A designed minibinder against a hemerythrin-like domain-containing protein from Oceanospirillales

Target sequence: MANQLNPSVIPQVALDFMNEDHGEAVELVNQLLIAIESDSSTKVSELLKAFFEHNQEHFAREEEQMIRVNFPPYSCHKGEHERVLEEMKTVISEWEASEDRSALQSYLTDTVANWLVNHISTMDTVTAMFVRQHS

Starting binder, 89 residues: NRIERLYILFEILRKLIEEELEIELKKAPKIFRKFLKEEPDYFLDFLEDMIDYLEEEVEKGSEEVEELKEVLEEAIEKQIEVVEKKLKQ

The predicted pose of the binder on its target:
């Protein structure tokens, strides 16, 4: 499995549910990377929808906590979530139109992998600490 | 161009948080607002809101300001690493 994301590069944050959701996101990326090497475009499409839905649900759980504690940069953090979901929708549409495995692989290994590490180590780390302090 | 401006902004912000205390933090929102007009970015907006919050909490004498300052500094340092990598490309 030459292209697998290493779960240990994902920083742990102050809230357990976020760490669990981040781990599941990594698992779905790795399942996608395996499926891209297979003959089944149907499996890739199924996993992409599962990945989108997982992230949508995870973002909603974070945003619910941000609202509960009146997190000052809620709108900015939510805005980044919306940007990422829109980007993902575009990638899914492009996959369904072309089944370009190389483009999808690059999205997962470059865009998604870098965003996960960066977003979790920046916005999520600060958000989780703030939520914990105001629980 | 944009990457170089982001690098300079993050270094200024790191120095403001790291070296100077309450007086330098009061200046940070103005720096952010100037750069946000030219370089809109959700993380920069996020930083501005967190710095405004910390400034208010310091004025109130809040008990747990230091932990939030530390994680915010770590987040800024992470962004500096990202920008440095892009500049070397």

The site joined a target loop carrying F71, P72 and P73 to helical surfaces around C76–E80 and N118–H134. The binder covered this largely nonpolar patch with helices 3 and 4, adding hydrogen bonds to target N118 and H134. All structures and binding outcomes here were predicted, with no experimental measurements behind them.

Each variant was made from, and compared with, the current lead, initially the starting binder. Mutated residues always belong to the binder, and their contact partners to the target.

Variant 1 was F43Y+Y53F. F43 had rested against target T122 and M123, while Y53 lay against P72 and F130 and hydrogen-bonded to H134. In predicted binding, the pair made the binder far inferior to the current lead, and no reliable pose emerged. Adding a hydroxyl at 43 may have buried a polar group, while removing one at 53 ruled out the hydrogen bond. Either could have been responsible.

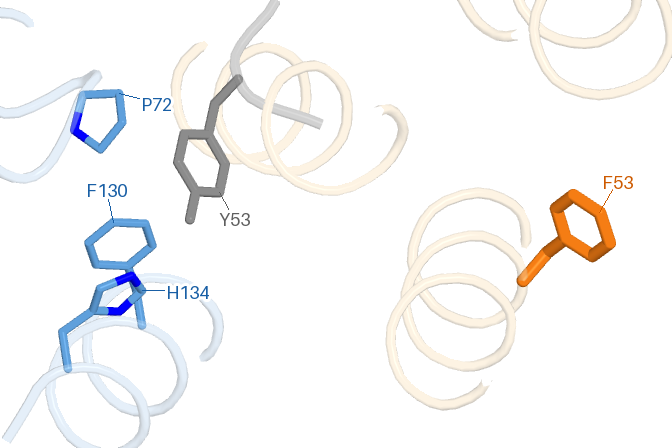
Y53F on the earlier pose near target P72, F130 and H134, with the old side chain gray, the new one orange and target residues blue. Each close-up shows one of several predicted models, with close polar atoms joined by dashes; some don't hold up in repeat predictions, and the text doesn't count them.

Variant 2, D49Y+Y53A, changed the aspartate touching target P73 and the tyrosine spanning P72, F130 and H134. With these mutations, the modelled complex was much weaker, and its geometry was uncertain. Alanine offers neither a ring nor a hydrogen-bonding group, and a tyrosine one helical turn away apparently did not compensate.

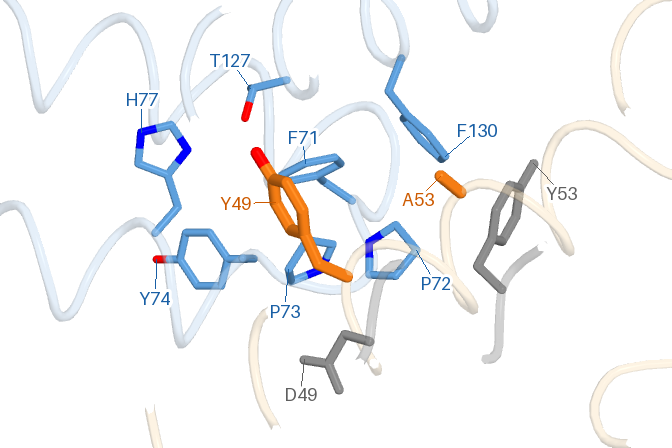
D49Y+Y53A overlaid on the earlier pose near target P72, P73 and F130.

Variant 3 was M50S+E64R. M50 had contacted target F71, P73 and V126, whereas E64 only grazed Q133. Predicted affinity decreased sharply, and the binder could not be placed with confidence. Small, polar serine probably left a gap in the hydrophobic patch, although the charge reversal at 64 may have contributed.

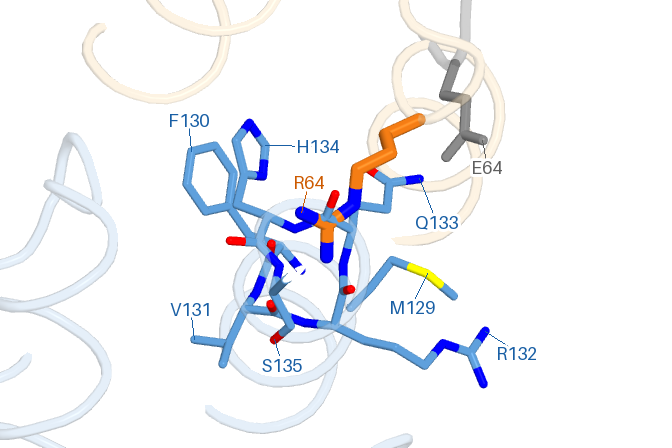
E64R overlaid on the earlier pose near target R132, Q133 and H134.

Variant 4, F46W+Y53R, replaced the phenylalanine nestled among target F71, P73, H77, M123 and V126, along with the tyrosine beside P72, F130 and H134. The computed effect was strongly unfavorable for binding, with no dependable pose. Tryptophan may have overfilled the pocket, and flexible, charged arginine may have been a poor substitute for a flat ring.

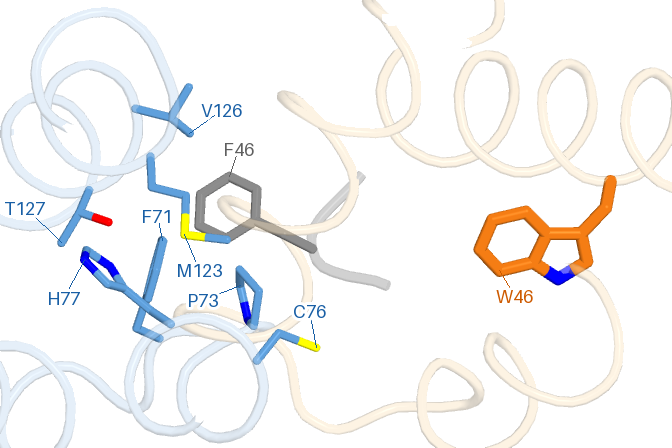
F46W overlaid on the earlier pose among target F71, P73, H77, M123 and V126.

Variant 5 was D49E+E63K. D49 had touched target P73, and the loop residue E63 had no lasting partner. The prediction was that these mutations would improve binding, so this variant became the current lead. E49 reached both P72 and P73, while K63 stayed clear of the target. Glutamate's extra methylene plausibly covered more of the proline rings while keeping the charge, but its effect was not separated from that of E63K.

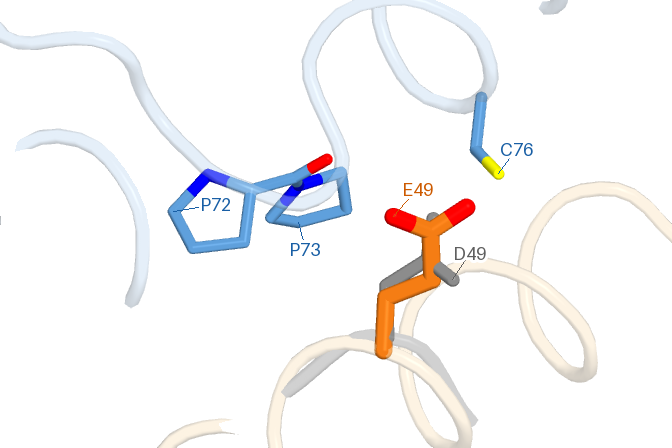
D49E beside target P72, P73 and C76.

Variant 6 was V71I+L72Y. V71 had sat against target T125, V126 and M129, and L72 against V126. The pair was predicted to leave the binder far inferior to the current lead, and no credible pose was found. Both replacements were larger, suggesting that helix 4 had little spare room over V126.

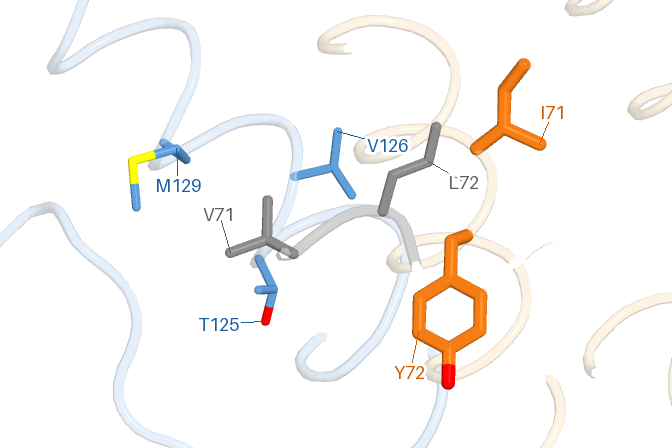
V71I+L72Y overlaid on the earlier pose near target T125, V126 and M129.

Variant 7, D45Q+F46R, altered the aspartate touching target C76 and the phenylalanine in the pocket by F71 and V126. The modelled complex was weaker, and the binder adopted a different pose. Q45 made no consistent contact. R46 kept M123 but otherwise lay against C76, G79 and E80. The nonpolar pocket probably disfavored a charge, while acidic E80 offered a more suitable neighbor.

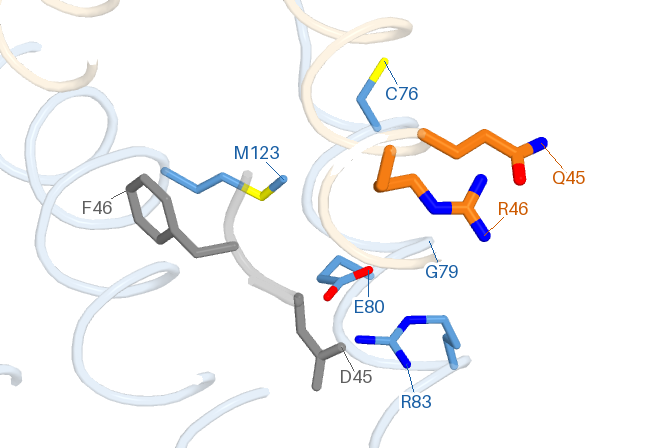
F46R+D45Q near target C76, G79, E80 and M123, with the old binder overlaid on the new pose.

Variant 8 was E49A+K78A. E49 had covered target P72 and P73, and K78 had lain along S121 and T122. Computed affinity fell steeply, and the pose was unresolved. Long charged side chains can make nonpolar contacts through their stems, and truncating both probably removed such contacts from two edges of the site.

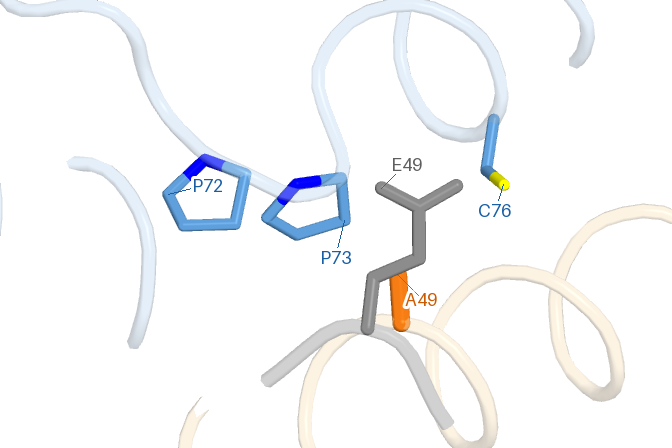
E49A beside target P72, P73 and C76.

Variant 9 was E67D+L68V. In the current lead, E67 touched target M129 and formed a salt bridge with R132, while L68 contacted M129 and F130. The predicted effect on binding was unfavorable. D67 hydrogen-bonded to Q133 instead, V68 had no persistent partner, and binder E49 lost contact with target P72. The shorter side chains apparently fell short of their former partners, and both also favor helices less.

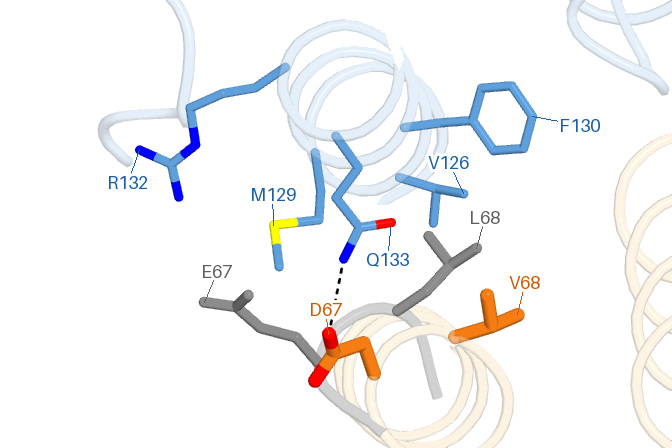
L68V+E67D near target M129, F130, R132 and Q133.

Variant 10, F46Y+M50W, changed two residues that shared target F71, P73 and V126. Modelling indicated that binding would be severely compromised, and gave no trustworthy pose. Enlarging both neighbors may have crowded the center of the interface, and the tyrosine hydroxyl may have lacked a partner there.

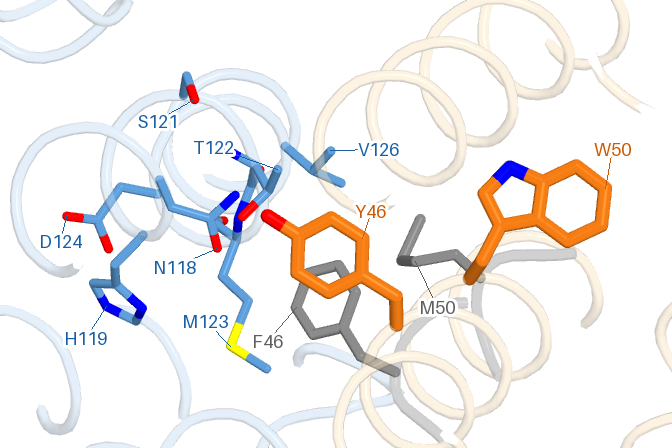
F46Y+M50W overlaid on the earlier pose near target T122, M123 and V126.

Variant 11 was F43H+E49W. F43 had contacted target T122 and M123, and E49 the prolines P72 and P73. In predicted binding, this binder was far inferior to the current lead, and its position was indeterminate. Histidine, like tyrosine in variant 1, put polar atoms at a position facing M123, which may have been costly. Tryptophan may also have fitted poorly beside the prolines.

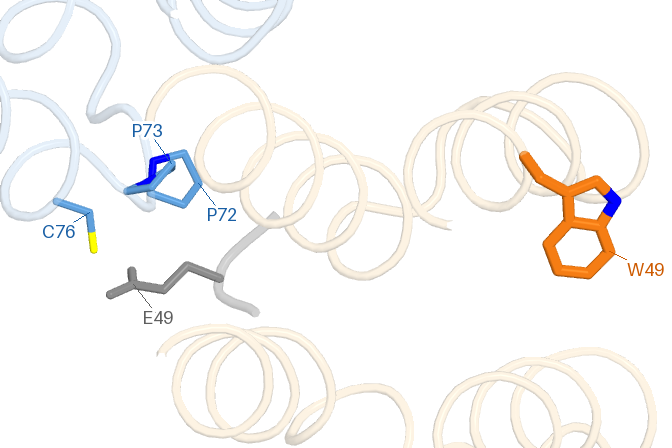
E49W overlaid on the earlier pose beside target P72, P73 and C76.

Variant 12 was A75E+V82L. A75 had sat against target T122, while V82 only brushed N118. Once both mutations were introduced, the computed complex was much weaker and lacked a well-defined pose. Alanine likely allowed helix 4 to approach T122 closely, leaving little room for a charged glutamate, though V82L could have shared the cost.

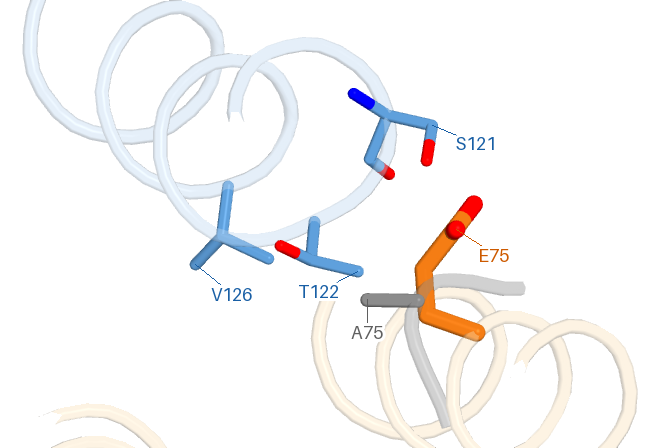
A75E near target S121, T122 and V126.

Variant 13 was F46M+E64Q. F46 had occupied the pocket formed by target F71, P73, H77, M123 and V126, and E64 had marginal contact with Q133. Predicted affinity dropped markedly. Yet M46 touched the same residues, Q64 still skimmed Q133, and the only contact lost was between binder E49 and target P72. The contacts did little to explain so large a decline. Flexible methionine may have filled the pocket less well than a rigid ring.

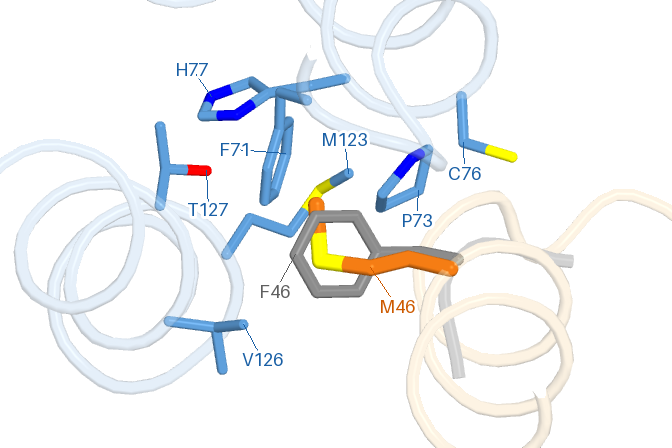
F46M among target F71, P73, H77, M123 and V126.

Variant 14 was Y42M+Q79K. Y42 had lain across target C76, G79 and E80, while binder Q79 made only light contact with N118 and T122 in the current lead. The modelled effect was highly unfavorable for binding, and no convincing pose resulted. A flat ring may suit the shallow surface over the target's glycine better than methionine does. Lysine also replaced a neutral amide with a charge.

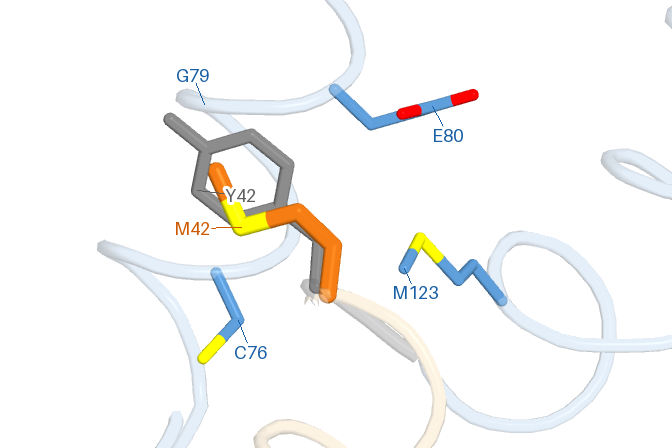
Y42M near target C76, G79, E80 and M123.

Variant 15 was E49Y+M50V. E49 had contacted target P72 and P73, and M50 had reached F71, P73 and V126. These mutations were predicted to impair binding greatly, leaving the pose in doubt. Valine probably lacked methionine's reach. An aromatic residue at 49 had again accompanied a large predicted loss, though always with a second mutation.

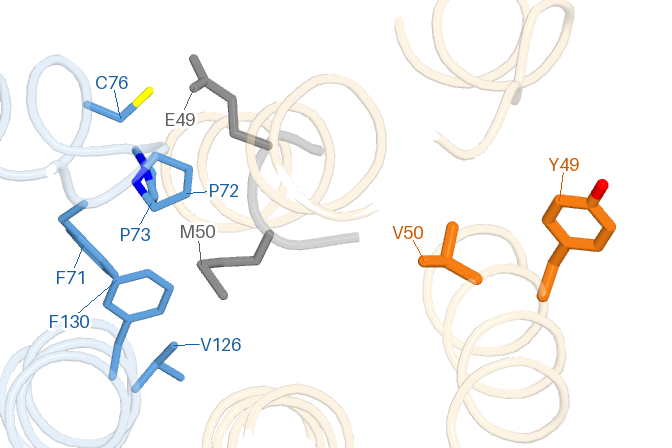
E49Y+M50V overlaid on the earlier pose near target F71, P72, P73 and V126.

Variant 16, E39K+D52E, changed a loop residue and a helix 3 residue, neither in regular contact with the target. In predicted binding it was superior to the current lead, which it replaced. Neither new side chain engaged the target, and binder D45 and E49 lost their contacts with target C76 and P72, respectively. The contacts therefore did not explain the gain. Glutamate's greater helix propensity or the altered charge may have helped.

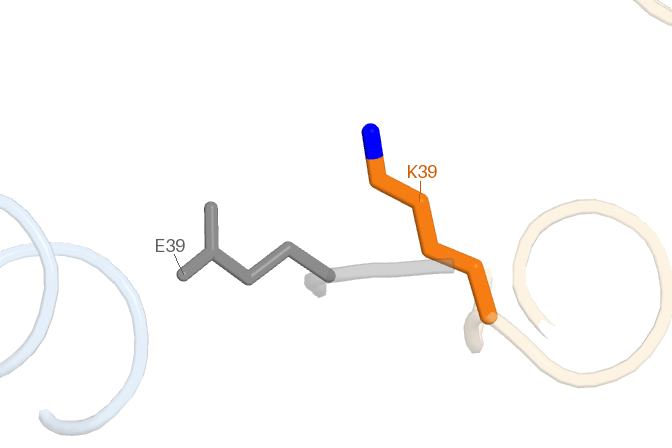
E39K, with the old binder overlaid on the new pose and no target residue close enough to draw.

Variant 17 was A75H+Q79T. A75 had rested on target T122, and in the current lead binder Q79 hydrogen-bonded to N118. The predicted complex was far weaker, with no reliable placement of the binder. Histidine, like glutamate in variant 12, was probably too large for position 75, and threonine may have been too short to reach N118.

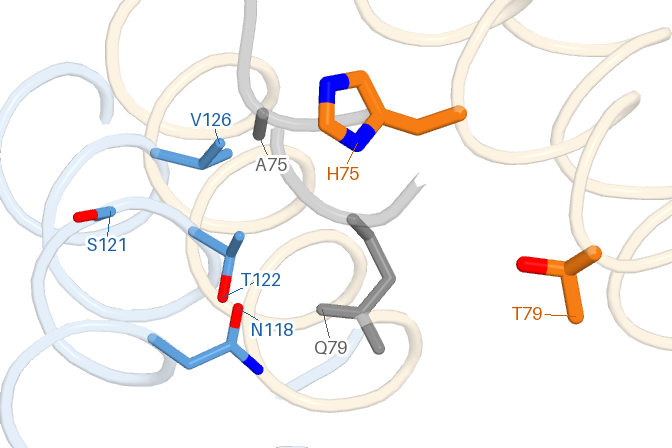
A75H+Q79T overlaid on the earlier pose near target N118, S121 and T122.

Variant 18, K15D+I31K, changed residues in helices 1 and 2 that had no sustained target contact. Computed affinity increased, and the variant became the current lead. D15 and K31 likewise made no steady contact, so any benefit was presumably indirect, perhaps through the binder's own fold or surface charges.

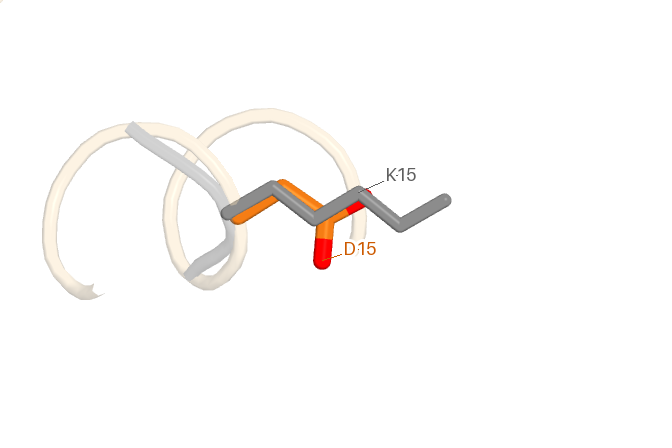
K15D, with no target residue near enough to be shown.

Variant 18 was the best design overall, with a confidently modelled interface and far better predicted binding than the starting binder. It carried K15D+I31K+E39K+D49E+D52E+E63K. Of these residues only E49 touched the target, once again reaching both P72 and P73.

Final binder: NRIERLYILFEILRDLIEEELEIELKKAPKKFRKFLKEKPDYFLDFLEEMIEYLEEEVEKGSKEVEELKEVLEEAIEKQIEVVEKKLKQ

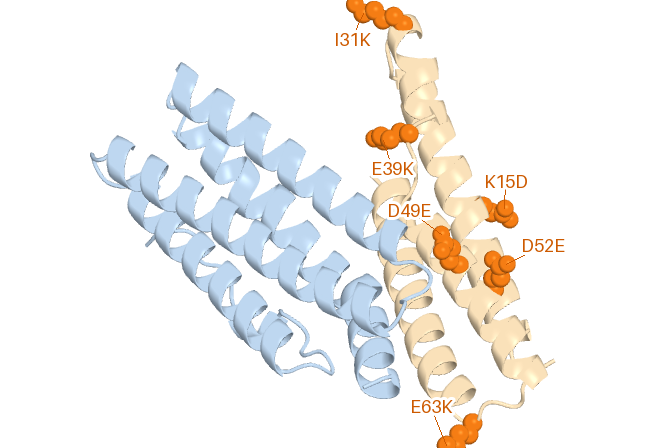
The whole final complex, with the target pale blue, the binder pale orange and side chains that differ from the start as orange spheres.

The predictions favored a closely fitted nonpolar center, although mutations were always paired and individual preferences remain inferences. On binder helix 3, that meant phenylalanine at 46 in the pocket of target F71, P73, H77, M123 and V126, with a long hydrophobic methionine at 50 and a nonpolar ring at 43 against T122 and M123. Tyrosines flanked them, Y42 over target C76, G79 and E80, and Y53 against P72 and F130 with a hydrogen bond to H134. On helix 4, the models favored aliphatic L68, V71 and L72 over target V126, M129 and F130, and a small alanine at 75 against T122.

At the rim, the predictions favored long polar side chains: binder E49 over the target prolines, E67 forming a salt bridge with R132 and a hydrogen bond with Q133, K78 along S121, and Q79 hydrogen-bonded to N118. They argued against adding bulk or polarity to the center, replacing its rings with flexible chains, shortening side chains that reached the target, or placing aromatics at 49. The predicted gains came from preserving the center, lengthening one rim residue slightly and changing positions away from the interface.